# Interface mutations in a minibinder against AseR

The target is the HTH-type transcriptional repressor AseR from Bacillales.

Target sequence: MEKTIIGLEQAAQTLKLLGDKTRLTILGLVKNGECCVCEFVEVLQMSQPSVSQHLRKLRDAGLVKEQRRGQWIFYSLNTAHETYPIIRQVLDQIPGQQKKLKALAEAGLRIQCD

Starting binder sequence: SESARERRRELLGAFRALMRRLEREAATGRRATPEERRAAFRRVIRILEQLSPELSWEELQELLHTAYRAVLDL

Here is the predicted structure of the unmutated complex.
Amino acid sequence: MEKTIIGLEQAAQTLKLLGDKTRLTILGLVKNGECCVCEFVEVLQMSQPSVSQHLRKLRDAGLVKEQRRGQWIFYSLNTAHETYPIIRQVLDQIPGQQKKLKALAEAGLRIQCD
Amino acid sequence: SESARERRRELLGAFRALMRRLEREAATGRRATPEERRAAFRRVIRILEQLSPELSWEELQELLHTAYRAVLDL
């Protein structure tokens, strides 16, 4: 029963991570799929080191997971993590980011591993 | 081994030649189609896949980023 809710310290840490527009955008981009670092760099118009720093914070906290597929590393939501219900509720209450990924796909800039 | 280092030099040369070709294509002012961009990515991935045993993670990310910007500019 200790794991039916998350503790106050973990909840506070999660909310602090979500209190960043860049990290919310990253989470929104992977809400229904996955993205690679280069796609985040292009969509966010930020340097690769900056994007990677945000991704590392999210990964280390268990909010996203990474997977190597070919030469690309993809990021997706960690739906098995105990904080996922909080993340999902937040993402459902803010604007979706899927139009940005659709624009990349239409331009031939979306990375797809087949 | 010396054979692996020679192969790496050849593959890096091919990567740089591909980047120069994409750069020249972008300079023509004609916009690549989405399909042409996807084809360019496939060529990049093929080269980098062969290079990856000889690259650190940081080196691979640098080359991927370079290629993405070159394709973006097409």

All structures and effects on binding described here are computational predictions, not laboratory measurements.

## Round 1: E49Y+H65M

The starting binder is the first parent, the design that receives mutations until a variant surpasses it. E49Y+H65M replaces a glutamate lying against target Q71 and a histidine hydrogen-bonded to target Q48. Predicted affinity is essentially unchanged, and the parent is kept.

Binder Y49 still meets target Q71, while M65 gives up the hydrogen bond and rests against target C38, V41 and Q48. Unless the mutations offset each other, neither original side chain seems essential.

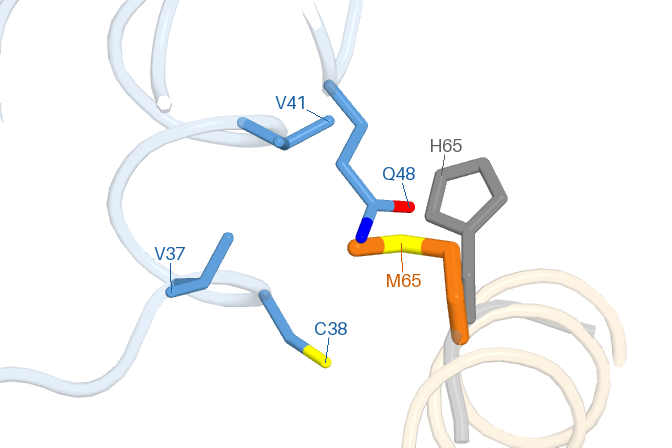
H65M beside target V37, C38, V41 and Q48, with the old side chain in gray, the new one in orange and target residues in blue. In every panel, a dashed line is a polar contact in that particular model; some don't hold up in repeat predictions, and the text doesn't count them.

## Round 2: Y68I

Binder Y68, on helix 3, contacts target C38, L109 and I111 and hydrogen-bonds to the L109 backbone. With Y68I, predicted affinity decreases.

The variant cannot be placed reliably on the target, so its contacts are unknown. Isoleucine is hydrophobic but lacks the reach and hydroxyl of tyrosine, and either loss could matter.

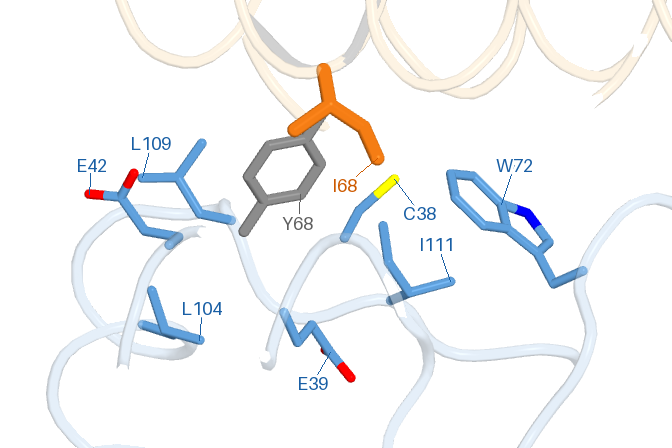
Y68I overlaid on the parent's pose, with target C38, E39, E42, W72, L104, L109 and I111.

## Round 3: Y68N

Y68N substitutes a small amide for the same tyrosine, next to target C38, L109 and I111. The mutation is disfavored by the calculation.

Again the binding geometry is uncertain. Asparagine can form hydrogen bonds, but it is probably too short and too polar to stand in for the ring.

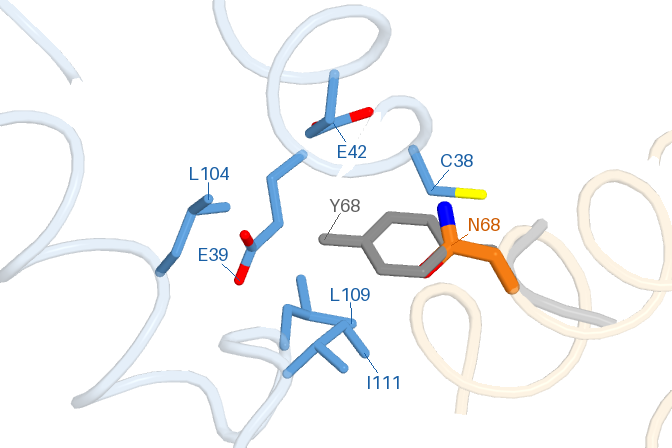
Y68N overlaid on the parent's pose, with target C38, E39, E42, L104, L109 and I111.

## Round 4: P34A+L72R

P34A+L72R alters a helix 2 proline that touches target A107 and a helix 3 leucine that touches target E42 and L109. Predicted affinity increases greatly, and this variant becomes the parent.

Both new residues keep those neighbors, and binder R72 adds a salt bridge to target E42. Arginine plausibly suits this spot because its aliphatic stem can cover the target's leucine while its tip pairs with the carboxylate. Alanine may also benefit helix 2, and the two contributions cannot be separated.

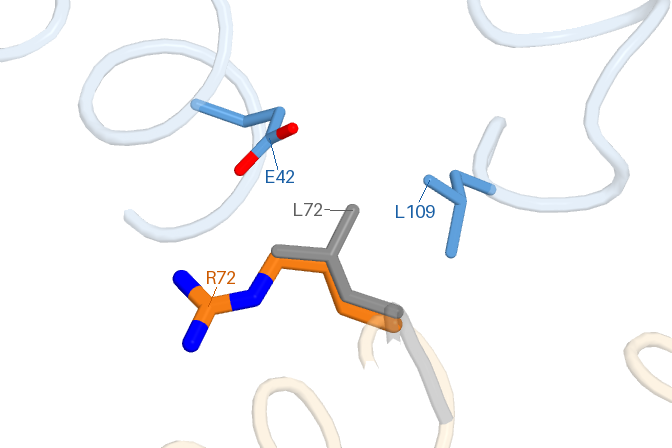
L72R with target E42 and L109.

## Round 5: L64V

L64V shortens a helix 3 side chain that leans on target W72. The variant outperforms its parent in silico and is carried forward.

Binder V64 touches both Q71 and W72 of the target, while binder E49 loses contact with Q71. A compact side chain may let the helix settle more closely against this part of AseR, outweighing valine's lower helix propensity.

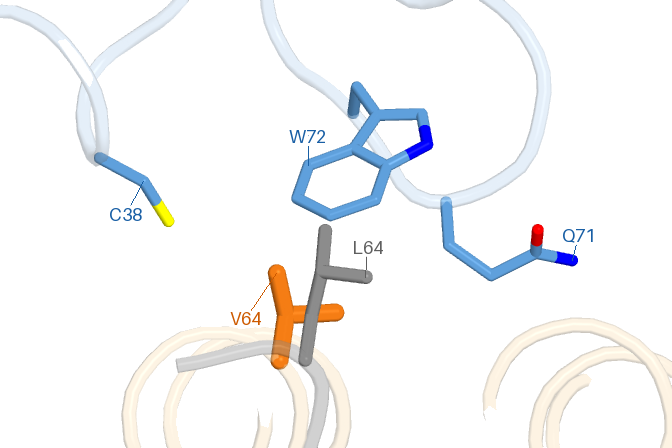
L64V with target C38, Q71 and W72.

## Round 6: I45N

Binder I45, on helix 2, makes a nonpolar contact with target W72, and I45N puts an amide of similar size in its place. Predicted affinity is higher, so the mutation joins the parent.

Binder N45 hydrogen-bonds to target Q71 and W72. Glutamine's amide and tryptophan's indole NH both offer polar partners that isoleucine cannot use, which likely explains the gain.

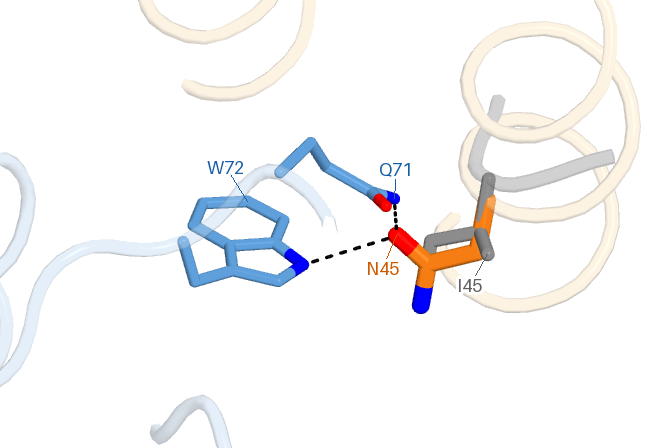
I45N with target Q71 and W72.

## Round 7: F41Q+R72Y

In the parent, F41 on helix 2 sits among target W72, L109 and I111, and binder R72 pairs with target E42. F41Q+R72Y changes both, and predicted affinity decreases sharply.

Binder Q41 retains only target W72, while binder Y72 touches target E42 and L109 without a salt bridge. Binder N45 and Y68 also lose interactions with target W72, although H65 gains a hydrogen bond to target Q48. Lost hydrophobic burial and lost charge pairing are both plausible causes.

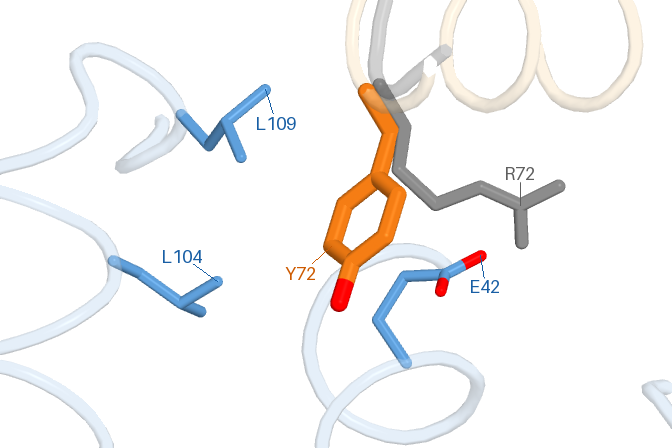
R72Y with target E42, L104 and L109.

## Round 8: N45L

N45L replaces the asparagine that hydrogen-bonds to target Q71 and W72 with a hydrocarbon side chain. This variant underperforms in silico.

Leucine reaches the same target residues but cannot hydrogen-bond to them. New interactions of binder R38 with target G108 and binder H65 with target Q48 do not compensate. With isoleucine and leucine both trailing asparagine, the position appears to reward polar pairing.

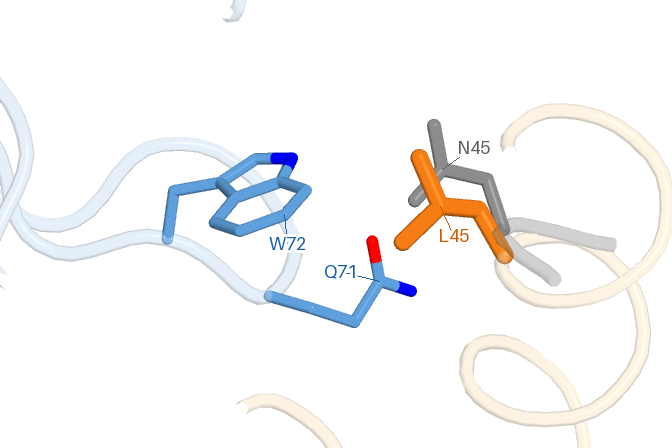
N45L with target Q71 and W72.

## Round 9: R72K

R72K exchanges one cation for another where the binder meets target E42 and L109. Predicted affinity stays about level, and the parent keeps arginine.

Lysine preserves the packing and the salt bridge. This suggests that a positive charge on a long, flexible stem matters more than the guanidinium group itself.

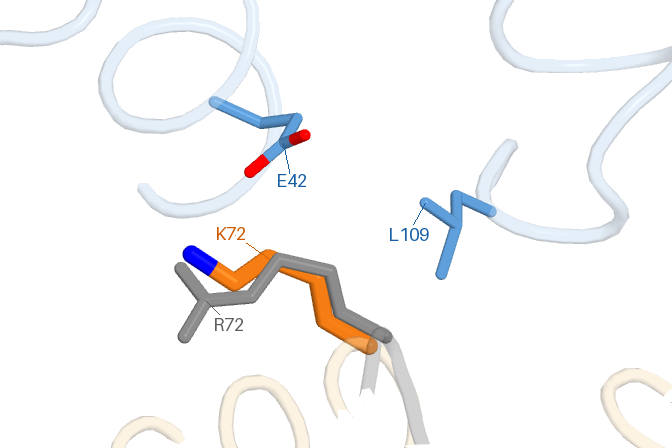
R72K with target E42 and L109.

## Round 10: Y68F

Binder Y68 now contacts target C38, W72, L109 and I111, and Y68F removes the hydroxyl that bonds to the L109 backbone. The calculation disfavors the change.

The ring stays against target C38, L109 and I111 and trades W72 for E42, but the hydrogen bond is gone. The hydroxyl probably helps to orient the ring. Of the residues tried here, only tyrosine combines an aromatic surface with a polar tip.

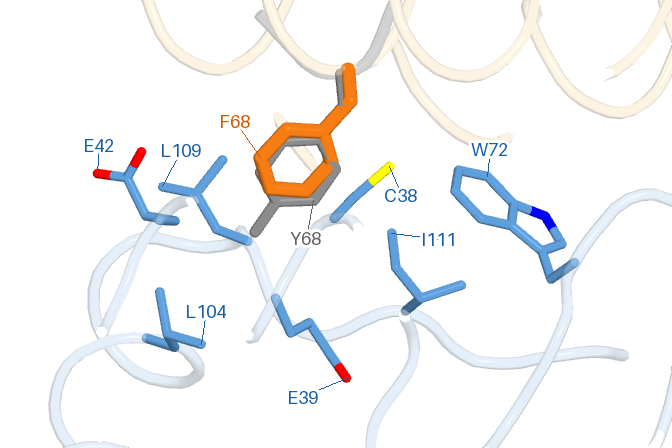
Y68F with target C38, E39, E42, W72, L104, L109 and I111.

## Round 11: V64F

V64F introduces an aromatic ring where valine adjoins target Q71 and W72. Predicted affinity is much lower than the parent's.

Binder F64 reaches target C36, C38, W72 and I111 but leaves Q71. Binder W57 and L60 also separate from Q71, and binder Q61 loses its hydrogen bond to that residue's backbone, while binder L48 picks up target W72. The ring seems to wedge helix 3 away from the Q71 loop, gaining contacts at its neighbors' expense.

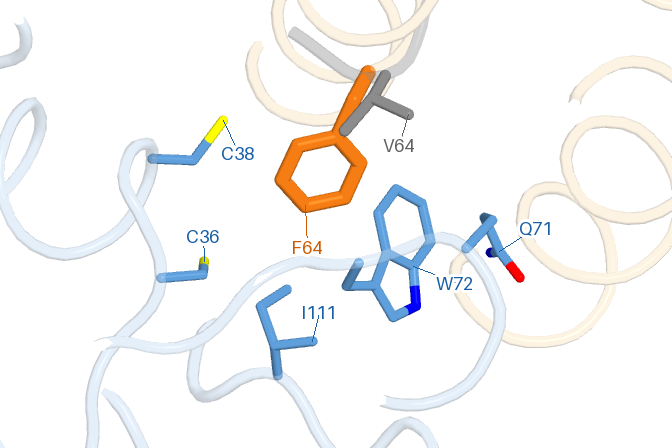
V64F with target C36, C38, Q71, W72 and I111.

## Round 12: F41W

F41W enlarges the ring lying among target W72, L109 and I111. It is strongly disfavored by the calculation.

Binder W41 keeps target W72 and I111 but loses L109, and binder Y68 no longer touches target W72. The indole may be too large to fit without disturbing the surrounding packing.

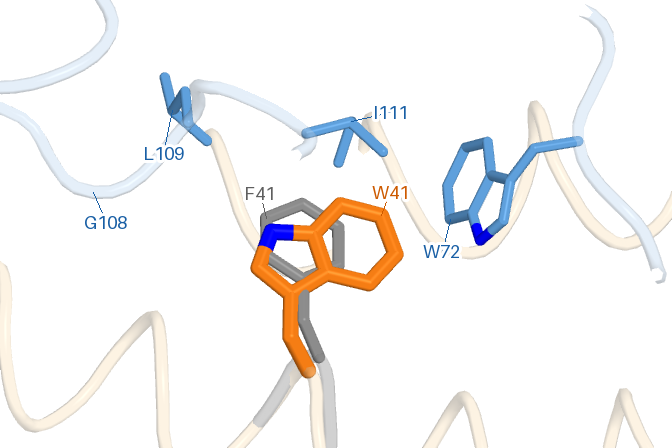
F41W with target W72, G108, L109 and I111.

## Round 13: A34L

A34L extends the small side chain that abuts target A107. Predicted affinity decreases.

Binder L34 contacts target E106 instead. There may be too little room for leucine in the original spot, leaving it beside an acidic residue that offers little hydrophobic surface.

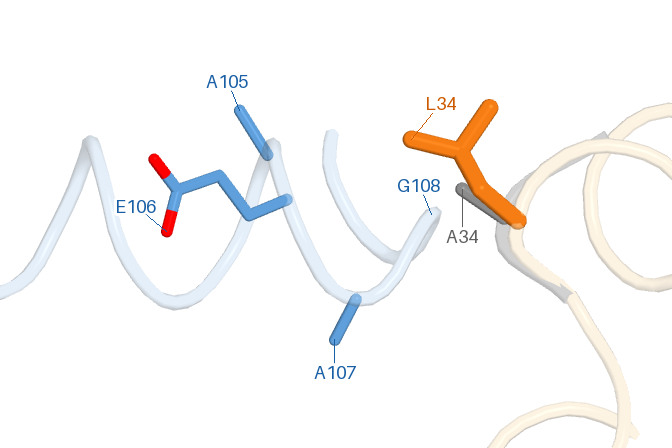
A34L with target A105, E106, A107 and G108.

## Round 14: R37Q

Binder R37, on helix 2, hydrogen-bonds to the backbone of target A107 and runs along G108 and L109. R37Q makes it shorter and neutral, and the variant underperforms in silico by a wide margin.

Glutamine only grazes these residues, and binder A34 also loses target A107. Arginine probably supplies the length needed to reach a backbone carbonyl at the end of the target helix, where positive charge is generally welcome.

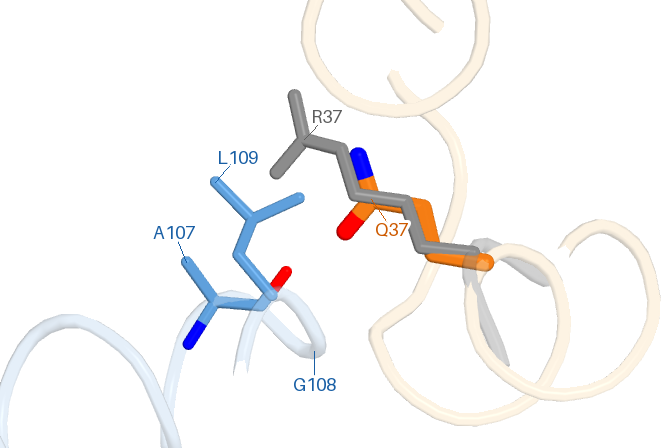
R37Q with target A107, G108 and L109.

## Round 15: F41M+R72M

F41M+R72M substitutes methionine for both the ring contacting target W72, L109 and I111 and the arginine paired with target E42. The result is a large decrease in predicted affinity.

Binder M41 misses target L109, and binder M72 keeps its neighbors but cannot form the salt bridge. Added interactions of binder R38 with target G108 and binder H65 with target Q48 fail to make up the difference. Either mutation, or both, could be responsible.

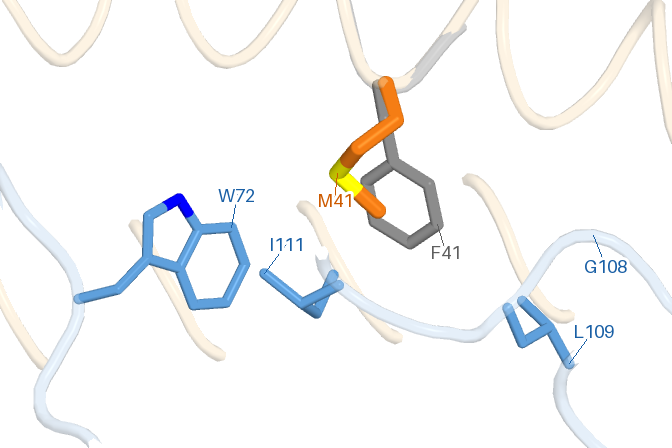
F41M with target W72, G108, L109 and I111.

## Round 16: F41Y

F41Y adds a hydroxyl to the ring that meets target W72, L109 and I111. Predicted affinity is far lower.

Binder Y41 holds target L109 and I111, but both it and binder Y68 lose target W72, while binder H65 again hydrogen-bonds to target Q48. The hydroxyl is probably hard to accommodate in a snug, nonpolar site. Together with F41W, this suggests that aromatic character alone is insufficient.

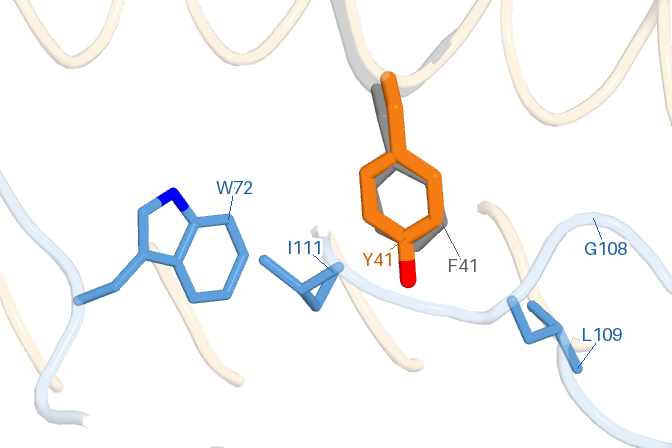
F41Y with target W72, G108, L109 and I111.

## Round 17: L60Y

Binder L60, on helix 3, rests against target Q71. Its replacement by tyrosine, L60Y, is disfavored by the calculation.

Binder Y60 hydrogen-bonds to the Q71 backbone, binder S52 bonds to target R68, and binder N45 and E49 gain packing against Q71. However, binder N45 and Q61 lose their hydrogen bonds to Q71, and W57 loses contact with it. The new interactions apparently displace a better arrangement.

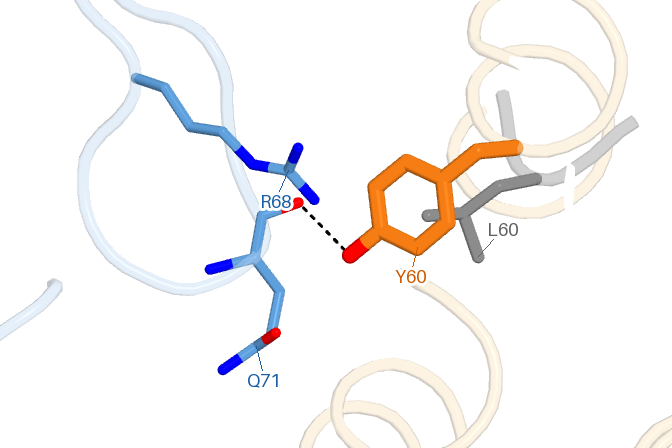
L60Y with target R68 and Q71.

## The design carrying P34A+I45N+L64V+L72R

The best design overall is the parent established in round 6. Its predicted affinity is far higher than that of the starting binder, and its interface is modelled with confidence.

Final binder sequence: SESARERRRELLGAFRALMRRLEREAATGRRATAEERRAAFRRVNRILEQLSPELSWEELQELVHTAYRAVRDL

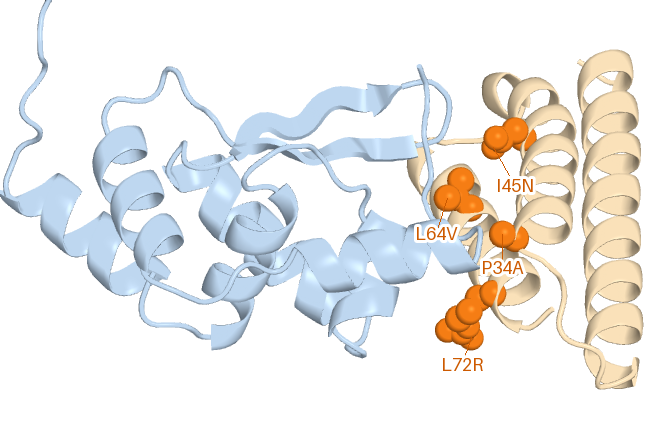
The final complex, with AseR in pale blue, the binder in pale orange and the side chains of P34A+I45N+L64V+L72R as orange spheres.

## What AseR wants from a binder

The predictions favor an aromatic pair, binder F41 and Y68, against target W72, L109 and I111. Position 41 does best as phenylalanine, with even tyrosine or tryptophan carrying a heavy predicted cost. Position 68 does best as tyrosine, whose hydroxyl reaches the target L109 backbone.

Around this core, the calculation favors matched polar groups on the binder: arginine at 37 for the target A107 backbone, asparagine at 45 for target Q71 and W72, and probably a cation at 72, either arginine or lysine, for target E42. Compact residues suit binder positions 64 and 34, where valine surpasses leucine and phenylalanine at the former and alanine surpasses leucine at the latter. Binder positions 49 and 65 appear more tolerant, though they are only tested together.

The predictions argue against shortening binder R37, making position 45 hydrophobic, or placing large rings at 60 and 64, where new contacts come at the cost of the existing network around target Q71.